Nanobody design against a Sphingomonadaceae inositol monophosphatase

Target sequence: MSKIHLVFGGRVKDPRGLDFEDLGQIDVVGFFADYKAAEKAWRGAAQRTVDDAEMKYVVVHLHKLLEPELG

Starting nanobody, numbered sequentially like the target: QVQLQESGGGLVQAGGSLRLTCALSERGLDNMLVGWFRQPPGKEREFVASLYAPKGRLHYTDSVKGRFTISRDNAENTLYLQMNSLKTEDTAVYYCAALRISTKGHIEFVFYWGQGTQVTVSS

Predicted starting complex, target first:
């Protein structure tokens, strides 16, 4: 699987976790082949929401989730 | 369990068009990140396009921008890939994929693949 990174985020119930309040309001920022591009997009999203402690963004190594070998 | 069934593949001349269809067995496109991947002959499977339904966010790999359009029909729980101006480089097995995000205590990612449909573009 070619490398692909997903950046997404949304409002979480607790800023210390990743339990999203409403999956219908998930903000999919984008898909990026290059990790540095994904990181830059993540930082931009985090900066846009810096005043909202309940908004959380993550980078997912999507290619690792898509590997044929399941654990 | 989500089942994915691709259809619409075939042989087409360069410059032509083809529309791929992905039927999902479970209603829930609104809570899934869905998309298309492809595996060209002798190459690794690569990302083509995706859609996150609640906000209508669309993403495309650079080589298909302006030629391919991903869309959905919530009433039929169906994802489409409209492929225009096809090139021989677009020859591949095309896969529909869905990613379910679960928040029961922790984030879990569950990924589903279709069986694939062959697209062959001849010059």
């Amino acid at each position: 699987m070619s490398k692909i990174h997903l950046v997404f985020g949304g409002r979480v119930k607790d800023p210390r976790g990743l339990d999203f309040e409403d999956l219908g309001q998930i903000d999919v920022v984008g898909f990026f082949a290059d990790y540095k591009a994904a990181e830059k997009a993540w930082r931009g999203a985090a900066q846009r929401t810096v005043d909202d402690a309940e908004m959380k963004y993550v980078v997912v190594h999507l290619h690792k989730l898509l590997e044929p070998e399941l654990g | 369990q989500v089942q994915l069934q691709e259809s619409g593949g075939g042989l087409v001349q360069a410059g032509g068009s083809l529309r791929l269809t992905c039927a999902l067995s479970e209603r829930g496109l609104d809570n899934m990140l869905v998309g298309w991947f492809r595996q060209p002959p002798g190459k690794e499977r690569e990302f083509v396009a995706s859609l996150y339904a609640p906000k209508g966010r669309l993403h495309y790999t650079d080589s298909v921008k302006g030629r391919f359009t991903i869309s959905r029909d919530n009433a039929e729980n169906t994802l489409y890939l409209q492929m225009n101006s096809l090139k021989t480089e677009d020859t591949a097995v095309y896969y529909c994929a869905a990613l379910r995000i679960s928040t029961k205590g922790h984030i879990e990612f569950v990924f589903y693949w279709g069986q694939g449909t062959q697209v062959t573009v001849s010059s």

All structures and binding effects described here were predicted by computer, not measured.

1. The mutations T103Y, I107L, V110T and F111M left predicted affinity about the same. The nanobody shifted, and its position 103 lost contact with target D19 and F20. L107 traded target L18 for F8 and L23, while M111 added target F31. Gains and losses may have cancelled, and the starting sequence remained the template, the best design so far.

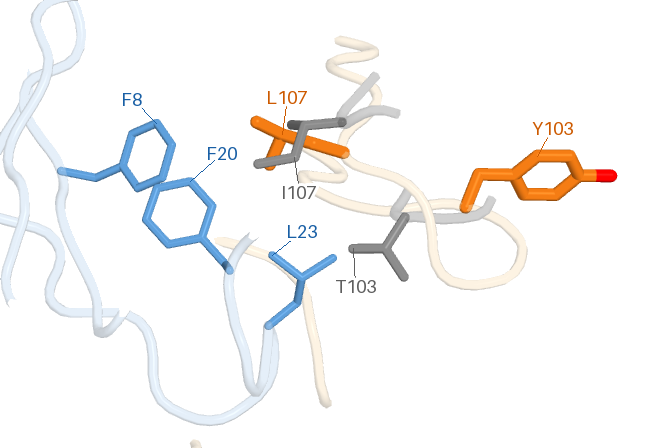
I107L and T103Y are overlaid near target F8, F20 and L23, with old side chains gray, new ones orange and target residues blue. Here and below, any dashes link polar atoms that lie close in one sampled model; the description keeps to bonds found in a majority of the models.

2. With Y52N, L99Y, T103Y and F111L, predicted affinity fell sharply. No reliable binding position emerged, so the cause is uncertain. The template's Y52 had hydrogen-bonded to the backbone of target L23 and packed against I26 and V28, a combination the shorter asparagine would probably struggle to reproduce.

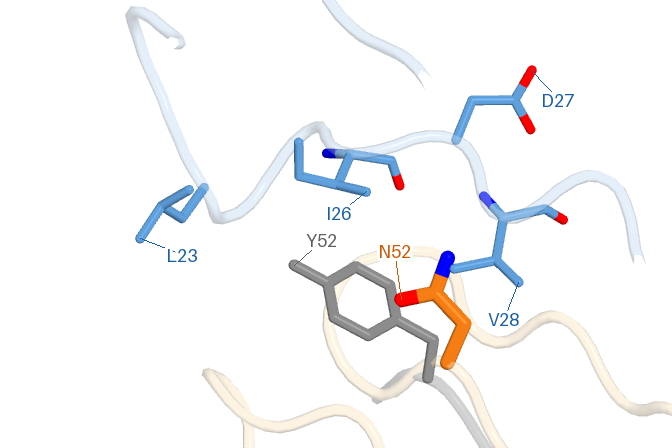
Y52N is overlaid on the template complex near target L23, I26 and V28.

3. The design carrying N31L, K55R, L99D and F109L was expected to be a weaker binder, and it could not be placed confidently on the target. L99 had lightly touched target L6 and L62, so aspartate may have brought a charge into nonpolar surroundings.

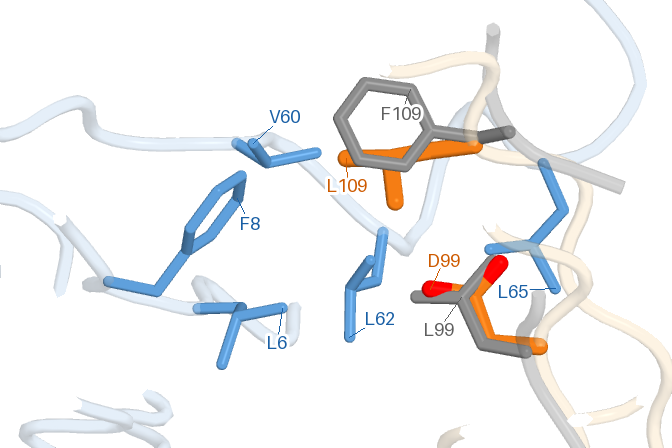
F109L and L99D are shown with target L6, F8, V60, L62 and L65.

4. Predicted affinity rose with P54Y, K55T, S102P and T103F, and this design became the template. In CDR2, Y54 kept target G24 and added L23, while T55 gave up Q25. In CDR3, P102 met target L18 where serine had made no lasting contact, and F103 lay against E21 and L23 instead of D19 and F20. Better coverage of the target's two loop leucines plausibly contributed.

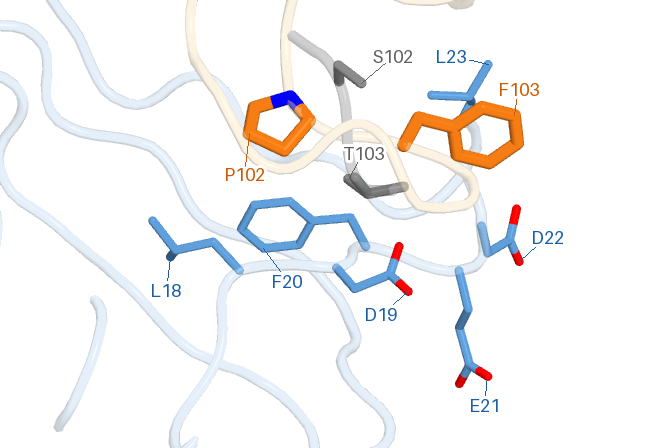
T103F and S102P are shown with target residues L18 to L23.

5. Combining R57V, F103Y, G105E and F109Q had an essentially neutral predicted effect, and the template stayed. Y103 preserved the contacts with target E21 and L23. However, Q109 kept only target V60, losing F8, L18 and L65, and the binder's backbone hydrogen bonds from positions 104 and 105 to target D19 disappeared. The contacts do not explain why these losses were tolerated.

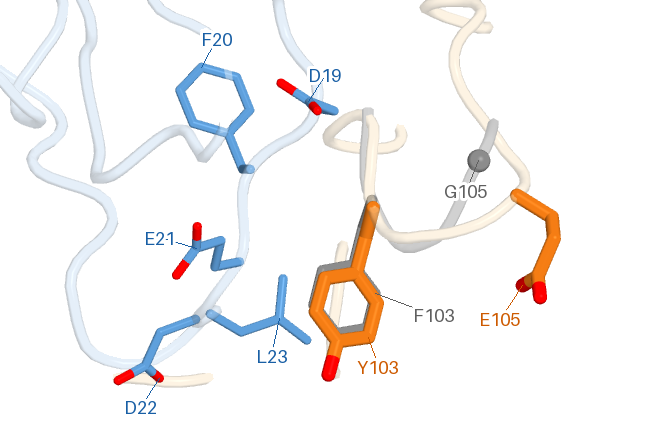
F103Y and G105E are shown with target residues D19 to L23.

6. F109L and F111M together increased predicted affinity and were carried forward. L109 held target F8, L18 and V60 but released L65, while M111 touched target L62 and L65 as phenylalanine had. Neither gained a partner, so a better fit of slimmer, flexible side chains on this hydrophobic surface is only a conjecture.

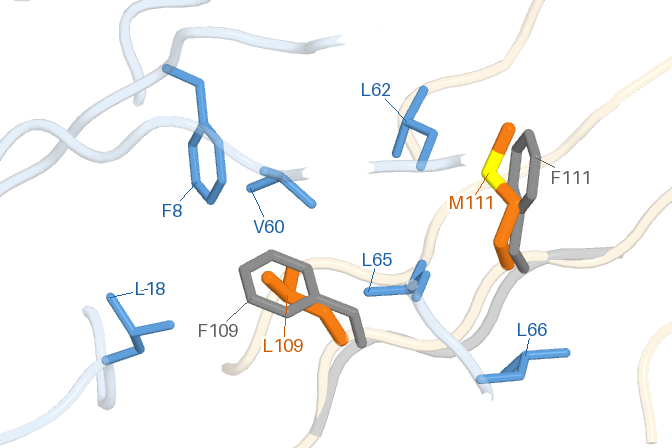
F109L and F111M are shown with target F8, L18, V60, L62 and L65.

7. The predicted effect of M32Y, V34L, K104R and I107L was positive, and all four entered the template. R104 made a backbone hydrogen bond to target D19, which lysine had only grazed, and L107 gained packing against the same residue. A firmer hold on this target loop may have helped. Y32 and L34 had no persistent target contacts, so any contribution from them was probably indirect.

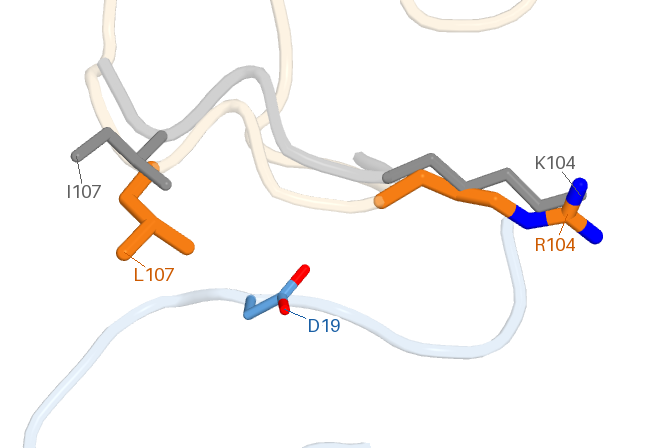
K104R and I107L are shown with target D19.

8. Introducing D30E, L99R, I101Q and L107P gave a design expected to be a much weaker binder, with no dependable bound structure. In the template, L99 rested on target L62, I101 on F8, F20 and I26, and L107 on D19. Charged or polar groups probably suited the first two sites poorly, and proline may have distorted CDR3.

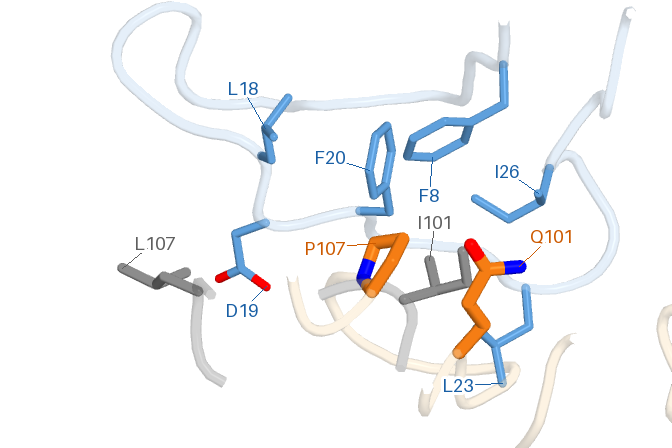
I101Q and L107P are overlaid on the template complex near target F8, D19, F20 and I26.

9. Y54L and L109V decreased predicted affinity greatly. L54 still touched target L23 but lost G24. V109 retained target F8 and V60, although elsewhere the binder's I101 lost target F20. Both mutations kept hydrophobic character while reducing size, which suggests that reach mattered at one or both positions.

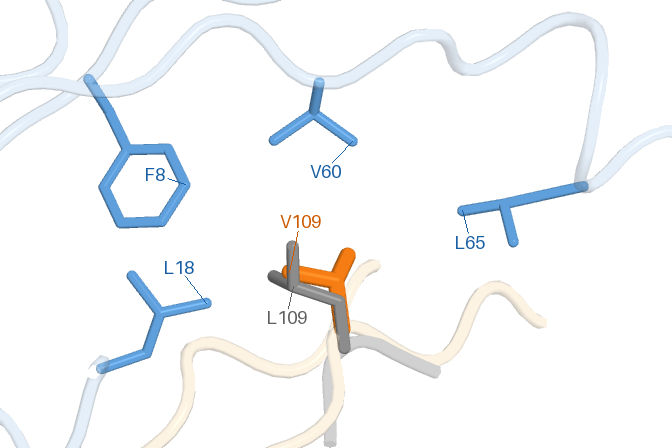
L109V is shown with target F8, L18, V60 and L65.

10. For N31K, T55K, P102T and F103E, the predicted effect was strongly negative. K31 lost target L23, and T102 lost L18 and F20. E103 left target L23 and hydrogen-bonded to the F20 backbone, but its negative charge sat near target D19, a likely source of repulsion. The unchanged Y54 and I101 also lost packing, despite a new salt bridge from binder R57 to target D27.

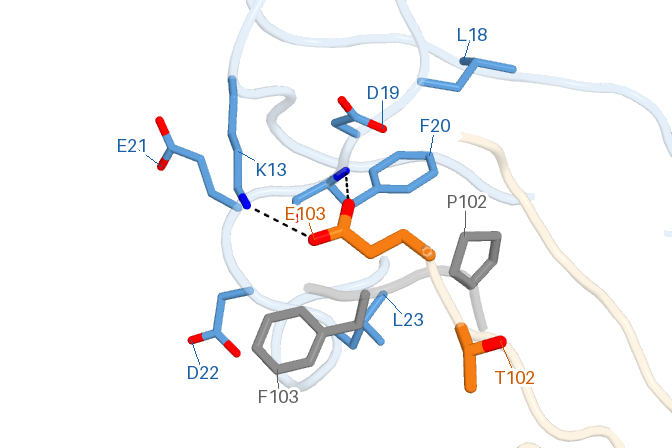
F103E and P102T are shown with target K13 and residues L18 to L23.

11. Predicted affinity fell steeply with L99W, I101W, F103Q and R104I. W99 added target F31, W101 exchanged F20 for V28, and Q103 only brushed L23. I104 kept the backbone hydrogen bond to target D19. The binder's L109 and M111 lost target F8 and L65, respectively, suggesting that the bulky tryptophans displaced neighboring parts of CDR3.

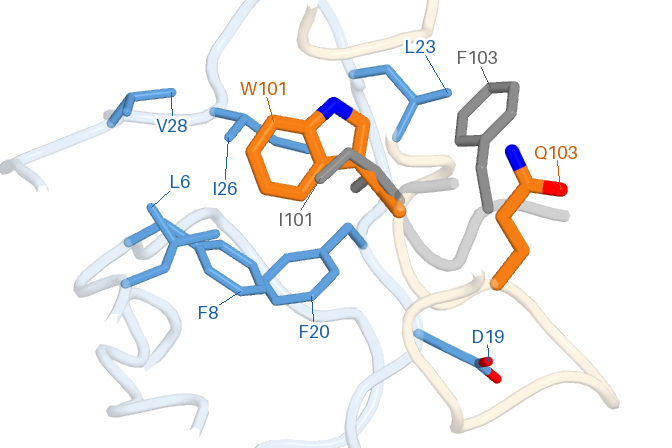
I101W and F103Q are shown with target F8, F20, L23, I26 and V28.

12. A design with D30E, L33W, Y52M and Y54Q was expected to be a far weaker binder. W33 gained target I26 but lost L6 and F31, perhaps because it could not fit where leucine had. M52 lost target I26 and the hydrogen bond to the L23 backbone, and Q54 lost G24. E30 skimmed target L23 just as aspartate had.

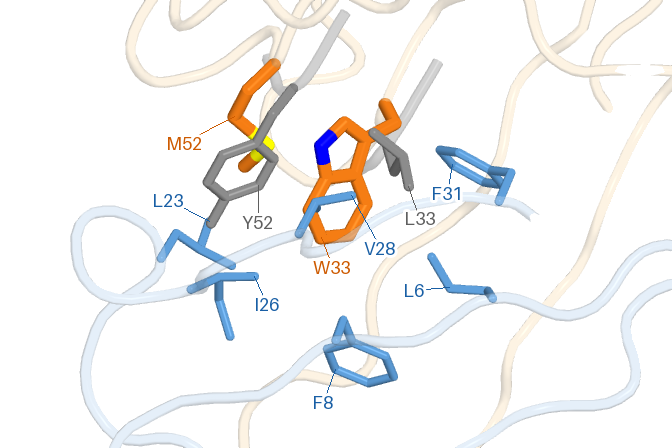
L33W and Y52M are shown with target L6, L23, I26, V28 and F31.

13. N31Y, Y52F, I101F and F103N produced a large decrease in predicted affinity. F52 packed on target L23, I26 and V28 but, lacking a hydroxyl, lost the hydrogen bond. F101 lost target F20, and Y31 loosened its contact with L23. New hydrogen bonds from N103 to the backbone of target F20 and E21 apparently did not compensate.

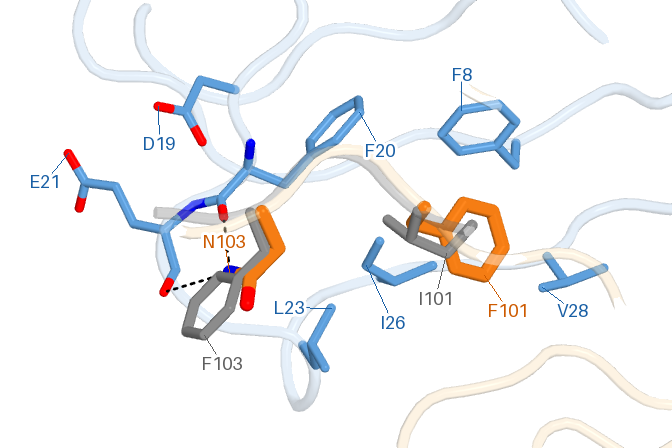
F103N and I101F are shown with target F8, F20, E21, L23 and I26.

14. With just T55K and P102T, predicted affinity again fell sharply, so this pair from design 10 sufficed for a large loss. K55 hydrogen-bonded to target Q25, but T102 lost L18 and F20. The nanobody shifted, separating its Y54 from target L23 and its I101 from target F20 and I26. Proline's rigid ring may have held CDR3 in shape, although the two mutations were not tested separately.

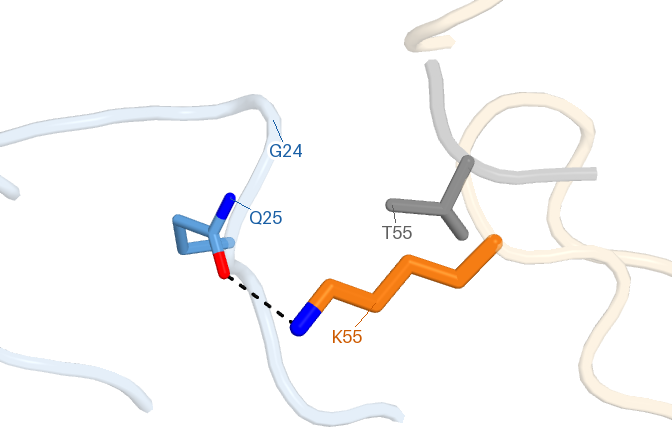
T55K is shown with target G24 and Q25.

15. The predicted effect of L33V and I101M was negative. The shorter V33 kept target V28 and F31 but no longer reached L6. M101 picked up target L6 while giving up F20. Although several contacts appeared elsewhere, the template's leucine and branched isoleucine seemed to fit this hydrophobic patch better.

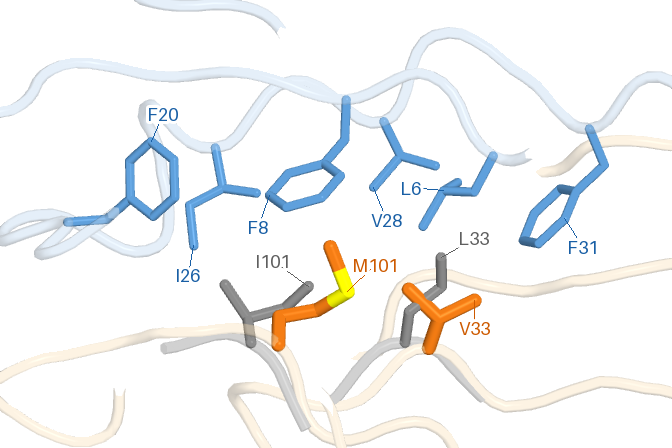
I101M and L33V are shown with target L6, F8, F20, I26, V28 and F31.

16. Y52K, T55Y, I101W and P102Y decreased predicted affinity substantially. The nanobody moved, with K52 hydrogen-bonding to the backbone of target G24 instead of L23, and Y55 bonding to Q25. W101 gained target L23 and V28 but lost F20, while Y102 lost both L18 and F20. The new polar contacts probably could not replace that packing.

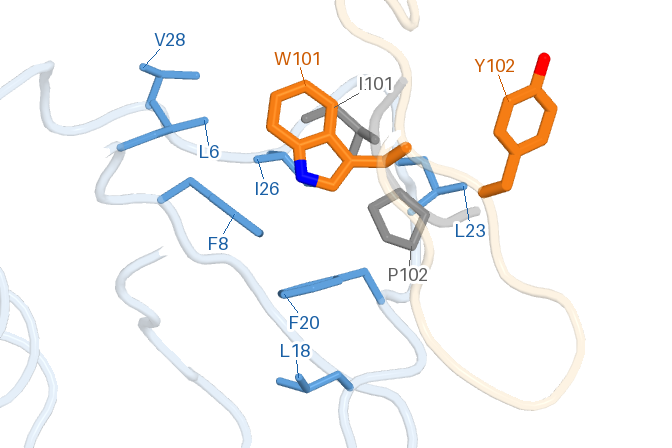
I101W and P102Y are shown with target F8, L18, F20, L23, I26 and V28.

Design 7 was the best overall, carrying M32Y, V34L, P54Y, K55T, S102P, T103F, K104R, I107L, F109L and F111M. It was expected to be a much stronger binder than the starting nanobody, although confidence in its modelled interface was moderate.

Final sequence: QVQLQESGGGLVQAGGSLRLTCALSERGLDNYLLGWFRQPPGKEREFVASLYAYTGRLHYTDSVKGRFTISRDNAENTLYLQMNSLKTEDTAVYYCAALRIPFRGHLELVMYWGQGTQVTVSS

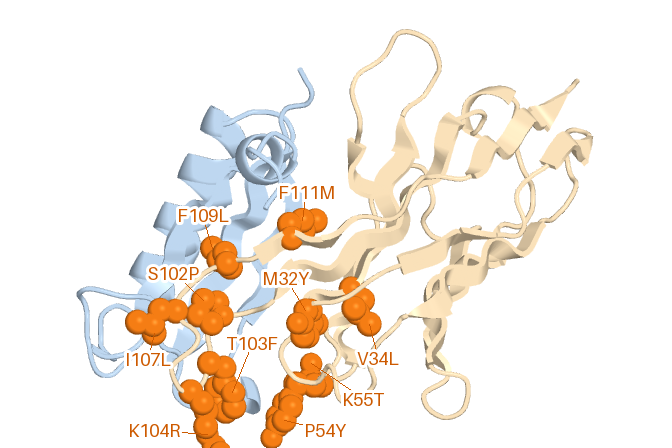
The final complex is shown with the target pale blue, the nanobody pale orange and the mutated side chains as orange spheres.

Because mutations always came in groups, preferences at single positions are inferences. The predictions favored medium-sized hydrophobic side chains over the target's strands and adjoining helix: binder L33 on target L6, V28 and F31, L99 on L62, I101 on F8, F20 and I26, L109 on F8 and V60, and M111 on L65. The nanobody's framework F37 and F47, never varied, also covered target F31.

Along the target segment from L18 to G24, the predictions favored proline at binder position 102, an aromatic ring at 103, and tyrosines at 52 and 54, with Y52 hydrogen-bonding to the target L23 backbone. They disfavored charge or extra bulk at 99, a larger or smaller residue at 33, a negative charge at 103 near target D19, and replacements of I101, all of which lost target F20 wherever a structure could be assigned. Extra hydrogen bonds or a salt bridge did not rescue predicted affinity when packing on target F20 or L23 was lost.